Design review: a nanobody against a Sphingomonadaceae monooxygenase

The nanobody covered a patch on a Sphingomonadaceae monooxygenase where a short helix lay beside several strands, presenting acidic side chains, hydrophobic ones and exposed backbone. Every structure and outcome described here was predicted, and none rests on a binding measurement.

Target sequence: MSEMRIEAATFREVLGHYPTGVCVITAINAQGSPVGMVVGSFSSVSLDPPLVGFFPAANSSSWPQIEMAGHFCVNVLASDQTALCRQIAGPGDKFAGIEFSISEHGLPLLAGAMASIECQLESVTAAGDHFLVLGRVIKLEAHRQTDPMLFFRGRYGGFADAA

Starting nanobody: QVQLQESGGGLVQPGGSLRLSCAASGLTFNSYAMGWFRQAPGKEREFVAMITLSGTGTDYADSVKGRFTISRDNGKNTVYLQMDSLKPEDTAVYYCAALKGNFRRRRLPEAYDSWGQGTQVTVSS

Folding the sequences together gives this model.
Amino acid sequence: MSEMRIEAATFREVLGHYPTGVCVITAINAQGSPVGMVVGSFSSVSLDPPLVGFFPAANSSSWPQIEMAGHFCVNVLASDQTALCRQIAGPGDKFAGIEFSISEHGLPLLAGAMASIECQLESVTAAGDHFLVLGRVIKLEAHRQTDPMLFFRGRYGGFADAA
Amino acid sequence: QVQLQESGGGLVQPGGSLRLSCAASGLTFNSYAMGWFRQAPGKEREFVAMITLSGTGTDYADSVKGRFTISRDNGKNTVYLQMDSLKPEDTAVYYCAALKGNFRRRRLPEAYDSWGQGTQVTVSS
Repeated sequence: MSEMRIEAATFREVLGHYPTGVCVITAINAQGSPVGMVVGSFSSVSLDPPLVGFFPAANSSSWPQIEMAGHFCVNVLASDQTALCRQIAGPGDKFAGIEFSISEHGLPLLAGAMASIECQLESVTAAGDHFLVLGRVIKLEAHRQTDPMLFFRGRYGGFADAA
Repeated sequence: QVQLQESGGGLVQPGGSLRLSCAASGLTFNSYAMGWFRQAPGKEREFVAMITLSGTGTDYADSVKGRFTISRDNGKNTVYLQMDSLKPEDTAVYYCAALKGNFRRRRLPEAYDSWGQGTQVTVSS
């Protein structure tokens, strides 16, 4: 009777109880255009060497372009960047009307992001239908002191202090 | 003590095929993009193909696009170059190379950190 399978809907529902921040991974593709992907699965990994990590889907159309760049920026989103987040996560021209500058390392820094973390690609390991990606931090900077964007149970939201 | 060792070269007639292999040791293979270059007598090394760490991204020189296929097996620490529809102009020593970091300069030999000793490919009737 009971199968040893985990239904995808159940998996997503249960895992949605663990809140994450929201980041946009940016790079410049081989054609010289900005590319990006939204991730919630970002974490610090190591202080020495300075490593961060995230888990792009193996079927992502954006990840191969970011991987081909060999380096990337992690843009930590503020609570007021919901429109930017939806646009990057959605179909169509992801960067139309989005303000960004190009760093000294040649990476898009999204205007309004709370922080930027510029990384050299350190390693990529297969992890089921995703990759485990490590980035070696080459520069990081906090830009805004404001509330973060959070992702919780399929919804974007903000931070609220505990009473 | 990174070591890259190419194999699979040889003599083949025009229109034929060869598969080159490059076994890597002394490095964390899934941390490197891998490339193939070639050098004909009296010429500089020229870019042939490159593959990203996971294998999801590839880049090819225009002269080989559609005829050559780069691939990698991270479980065996090996990168491959399948060469089909070979032409006399493909005659060269083929070198495997490893690249870490920014891939903007991926077509330049100077960007690569480690090199194999090369394997000869000769396309002649």

Residues are numbered sequentially along each chain, not by an antibody scheme. All substitutions were in the binder, and each variant was made from and compared with the working design, the best one up to that point.

1. G101Y replaced a CDR3 glycine that only grazed target G70 and Q120. The substitution was predicted to be beneficial and entered the working design. The tyrosine rested against target Q120, although binder N102 lost its packing with target H71 and binder F103 its backbone hydrogen bond to target A69. The gain could have come from the added contact or from a loop made less flexible by losing glycine.

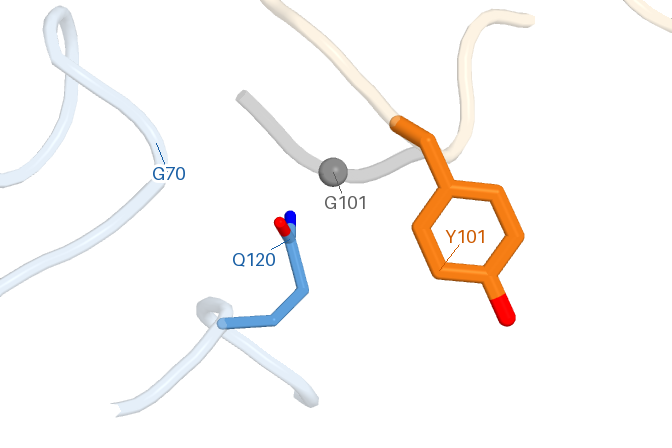
G101Y beside target G70 and Q120, with the old residue in gray, the new side chain in orange and target residues in blue. Here and below, any dashes link polar atoms that lie close in one sampled model; the description keeps to bonds found in a majority of the models.

2. T56V changed a CDR2 threonine that lay against target P64 and F131 and hydrogen-bonded to target E67. The predicted effect was neutral, and threonine stayed. Valine, similar in shape but without a hydroxyl, kept both packing contacts and gave up the hydrogen bond, which suggested that this bond contributed little.

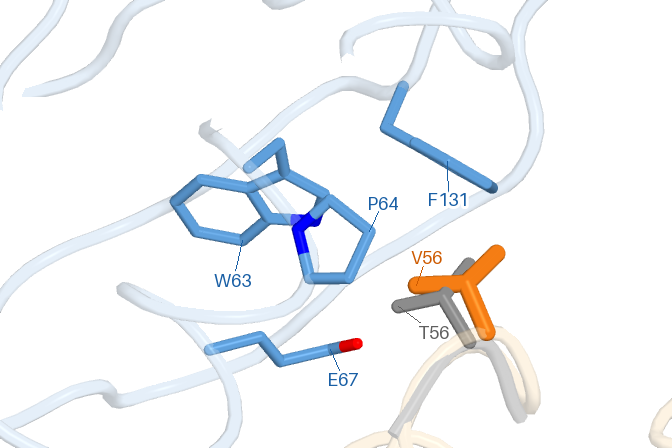
T56V with target W63, P64, E67 and F131.

3. T52V made the same exchange at a CDR2 threonine that hydrogen-bonded to target E67 and touched both E67 and M68. The modelled interaction got weaker, so the variant was set aside. Valine again preserved the packing and lost the hydrogen bond. Here the hydroxyl appeared to matter, perhaps because a carboxylate covered by the binder needs a polar partner in place of water.

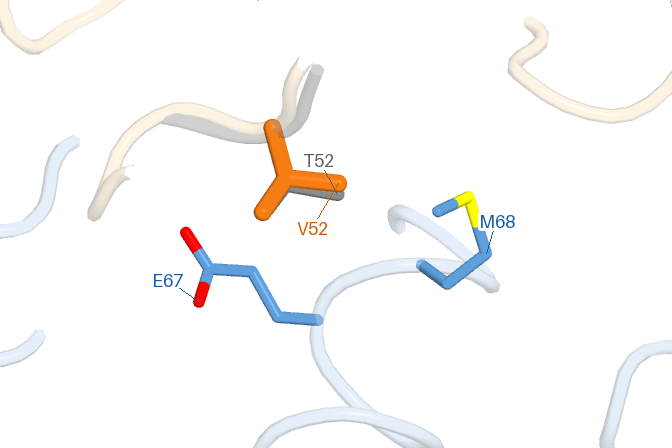
T52V next to target E67 and M68.

4. Y101R put a positive charge where tyrosine had leaned on target Q120. This was predicted to be neutral, and the working design kept Y101. Arginine retained the Q120 contact and formed a salt bridge with target E122, but also came close to target R136. Attraction and repulsion may have roughly cancelled.

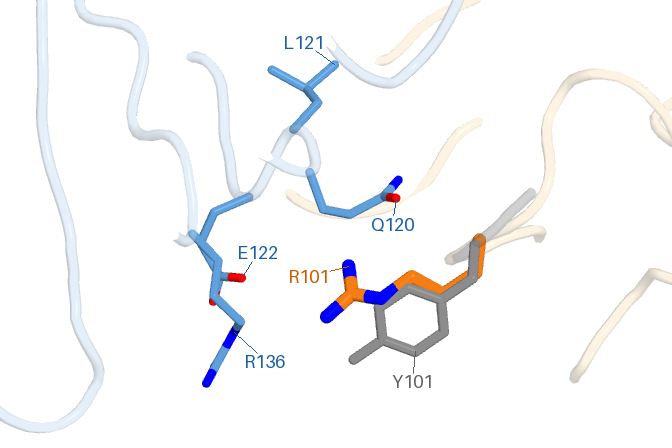
Y101R among target Q120, L121, E122 and R136.

5. L53H and S54H altered neighbouring CDR2 residues, each with a backbone hydrogen bond to target E67. The leucine had sat against target L121, S123 and V124, while the serine had touched target V124 and F131 and made a further hydrogen bond to E67. The pair was predicted to be strongly deleterious and was dropped. No reliable binding arrangement emerged, so new contacts could not be assigned. Two polar rings may have been too bulky here, but neither could be blamed individually.

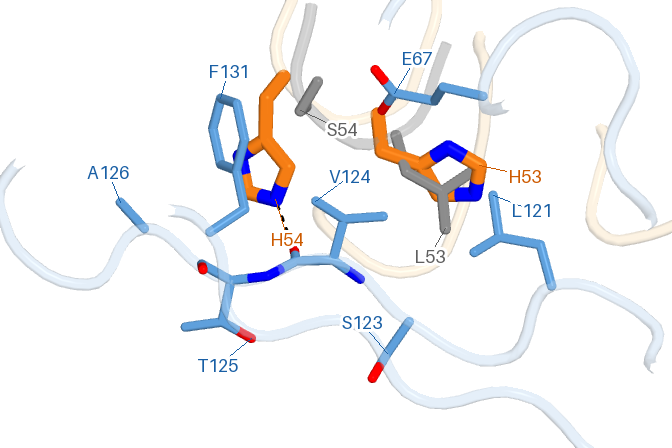
L53H and S54H with target E67, L121, S123, V124 and F131 among the surrounding residues.

6. S54A removed the hydroxyl through which serine, lying against target V124 and F131, bonded to target E67. The change was predicted to be harmless but brought no gain, and serine remained. Alanine kept the packing and the backbone hydrogen bond, while binder T56 gained a backbone hydrogen bond to E67. The hydroxyl seemed dispensable, possibly because that new bond compensated.

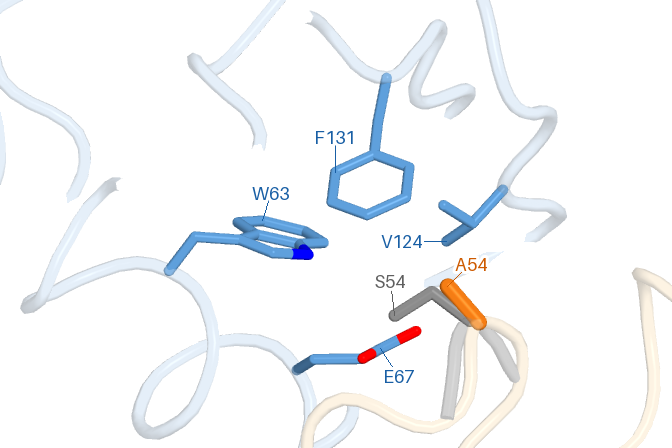
S54A near target W63, E67, V124 and F131.

7. S54N placed an amide at the same position, where serine contacted target E67, V124 and F131. The modelled interaction became much weaker, and the substitution was not kept. The variant could not be placed on the target with confidence. Since alanine had been tolerated, the likeliest explanation was that only a small side chain fitted.

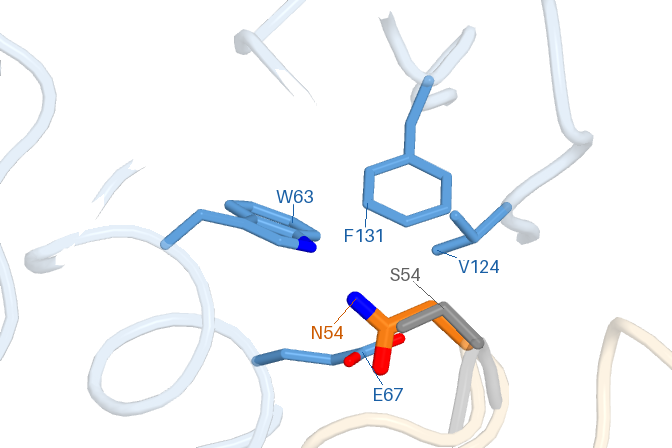
S54N, laid onto the earlier design's pose, with target W63, E67, V124 and F131.

8. L53Y substituted an aromatic ring for the leucine that lay along target L121, S123 and V124 and bonded through its backbone to target E67. Predicted to be very harmful, it was discarded. Tyrosine kept the packing and hydrogen-bonded to the L121 backbone, and binder Y101 gained a bond to target E122, but the backbone bond to E67 disappeared. The rigid ring probably shifted CDR2 at a cost that the new bonds did not repay.

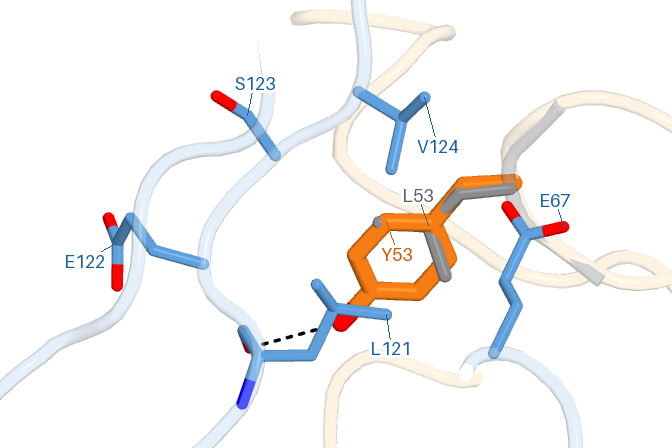
L53Y alongside target E67 and L121 through V124.

9. L53M exchanged that leucine, with the same contacts to target E67, L121, S123 and V124, for an unbranched side chain. The modelled interaction got stronger, and M53 joined Y101 in the working design. Methionine preserved all those contacts and extended its packing to target E122. Its flexibility plausibly let it follow the strand without pulling the binder backbone away from E67.

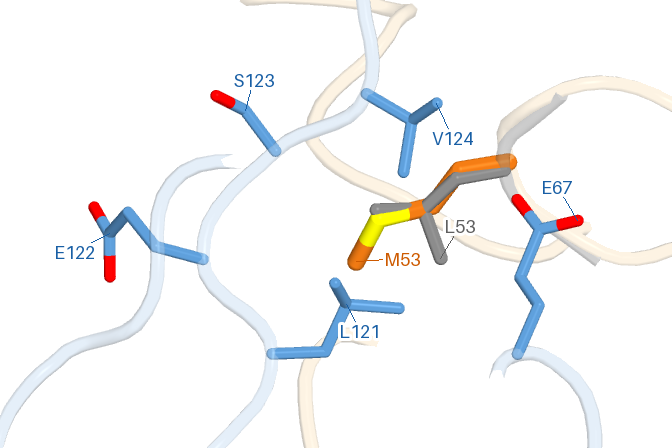
L53M alongside target E67 and L121 through V124.

10. T56V and G57S were made together. The threonine had touched target P64 and F131 and bonded to target E67, whereas the glycine had scarcely reached target E67 and M68. The combination was predicted to be helpful, and both substitutions were carried forward. Valine nestled against P64, E67 and F131, while serine hydrogen-bonded to the P64 backbone and touched M68. Because T56V alone had been neutral in an earlier design, the serine's contacts with the helix were the likelier source of the gain, though a joint effect remained possible.

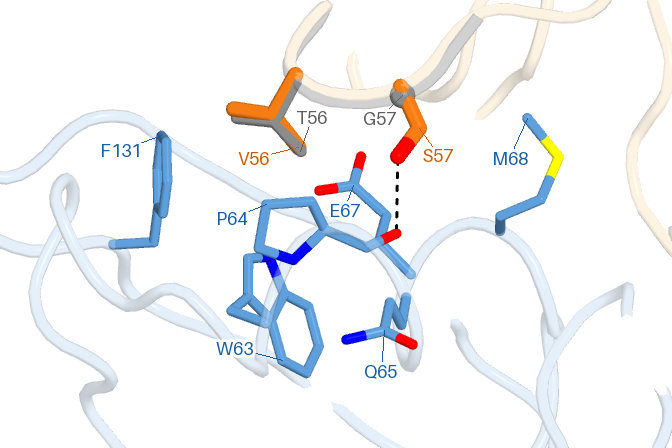
T56V and G57S with target W63, P64, Q65, E67, M68 and F131.

11. M53L and F103Y changed two loops at once. The methionine had spanned target L121 through V124 with a backbone bond to target E67, and the CDR3 phenylalanine had covered target M68 and G70. The prediction was strongly deleterious, and neither substitution was retained. Leucine lost the E122 contact and the E67 bond, tyrosine added packing with target A69, and binder N30 gained a hydrogen bond to the target V124 backbone. Undoing the favorable methionine probably explained part of the loss, but the share due to F103Y was not isolated.

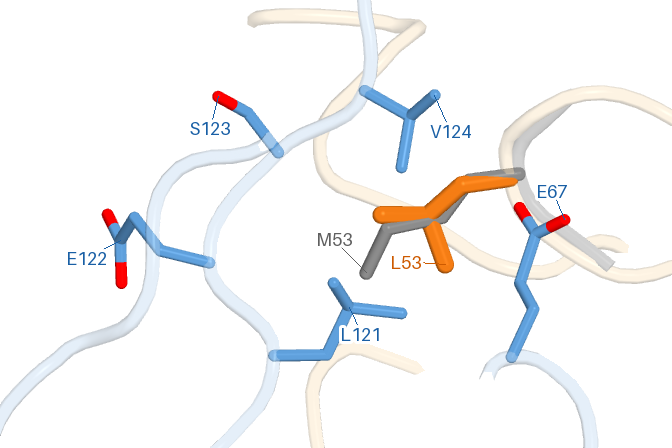
M53L beside target E67 and L121 through V124.

12. T52I introduced a larger hydrophobic residue in place of the threonine that bonded to target E67 and lay against E67 and M68. The modelled interaction weakened sharply, leaving the working design unchanged. Isoleucine touched both residues but made no hydrogen bond. Binder M53, S54 and V56 also lost packing with target E122, V124 and E67, respectively. Compared with valine, the extra bulk seemed to add a disturbance of the loop to the loss of the hydroxyl.

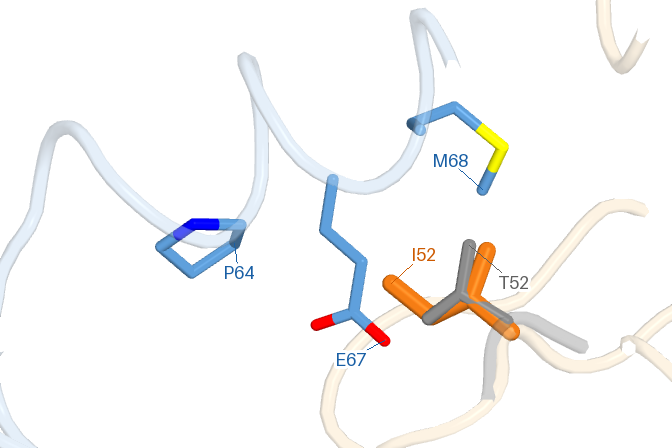
T52I near target P64, E67 and M68.

13. M53K and R104L replaced the methionine lying along target L121 through V124 and a CDR3 arginine that hydrogen-bonded to the backbone of target G106. Together they were predicted to be harmful and were not adopted. Lysine kept the backbone bond to target E67 and bonded to the L121 and E122 backbones, but its packing shrank to L121 and V124. Leucine found no lasting contact, and binder V56 lost touch with E67. Partly burying a charge, losing the arginine's bond, or both could have been responsible.

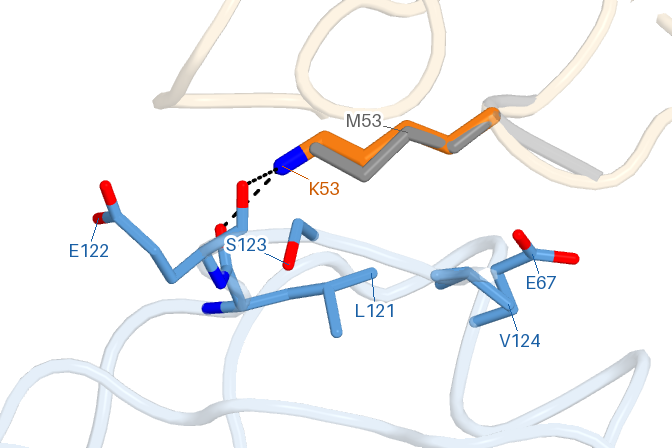
M53K with target E67 and L121 through V124.

14. Y101N shortened the residue that now both rested on target Q120 and hydrogen-bonded to target E122. The modelled interaction stayed about the same, and tyrosine was retained. Asparagine only brushed Q120, and binder V56 lost its packing with target E67. The contacts did not explain this tolerance. With arginine and asparagine each matching tyrosine, the original gain may have come mainly from replacing glycine.

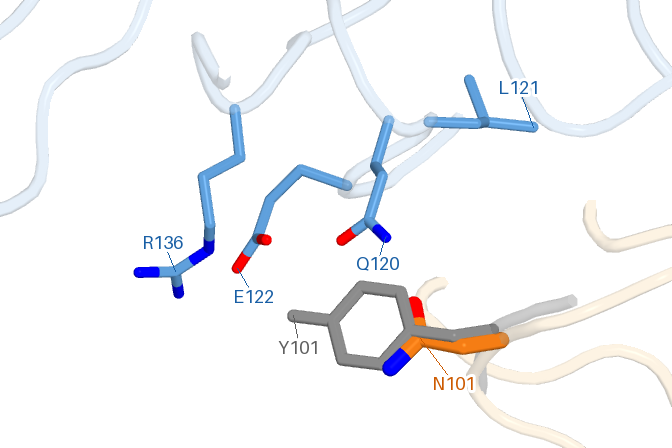
Y101N among target Q120, L121, E122 and R136.

15. T52I and R106F changed two residues that touched target M68, the threonine also contacting and hydrogen-bonding to target E67. This variant was predicted to be highly deleterious and was rejected. Isoleucine kept its packing without the hydrogen bond, and phenylalanine made no consistent contact. Binder M53 and V56 lost packing with target E122 and E67, respectively, and binder S57 lost its bond to target P64. T52I alone had already caused a large predicted loss, so the effect of R106F remained unclear.

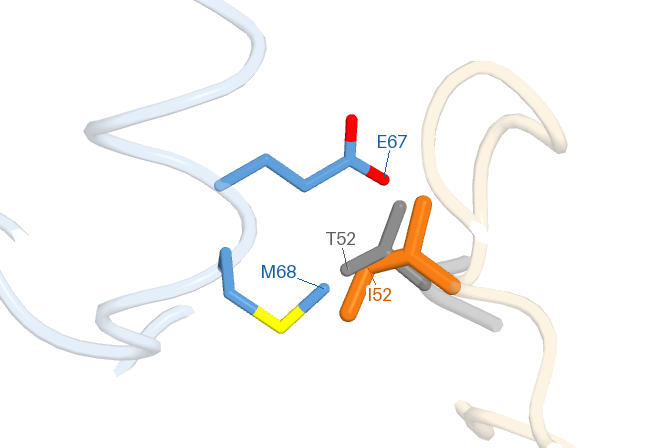
T52I next to target E67 and M68.

The best design overall was variant 10, which carried L53M, T56V, G57S and G101Y. Its interface was predicted with confidence, and its modelled interaction was much stronger than that of the starting nanobody.

Final nanobody: QVQLQESGGGLVQPGGSLRLSCAASGLTFNSYAMGWFRQAPGKEREFVAMITMSGVSTDYADSVKGRFTISRDNGKNTVYLQMDSLKPEDTAVYYCAALKYNFRRRRLPEAYDSWGQGTQVTVSS

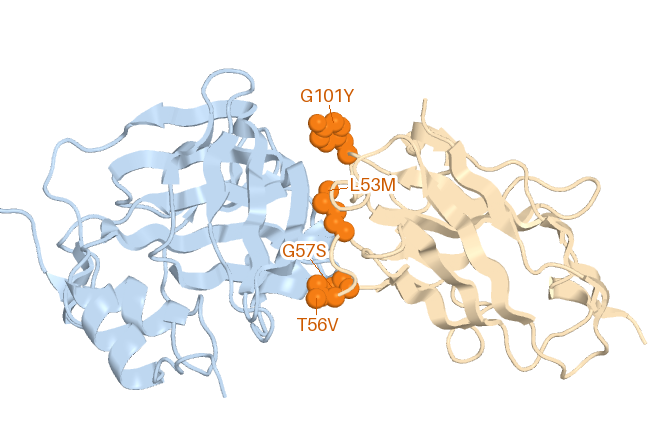
The final complex, with the target in pale blue, the binder in pale orange and side chains that differ from the start as orange spheres.

The predictions favored a binder whose CDR2 fitted closely between the target helix around E67 and M68 and the target strand from L121 to V124. In the binder, that meant a hydrogen-bonding threonine at 52, a flexible hydrophobic methionine at 53, a small serine or alanine at 54, and valine at 56 paired with serine at 57. At 101, tyrosine outperformed glycine, and arginine or asparagine served about as well as tyrosine. The modelled interface also included hydrogen bonds from binder N30 and S31 to the strand, a salt bridge from binder K100 to target E122, and binder M50, F103 and R106 around target M68, though none of these positions was varied alone. The predictions argued against purely hydrophobic replacements at 52, a bulky ring at 53 and larger side chains at 54, and they did not reward new hydrogen bonds gained at the expense of CDR2's backbone hold on target E67.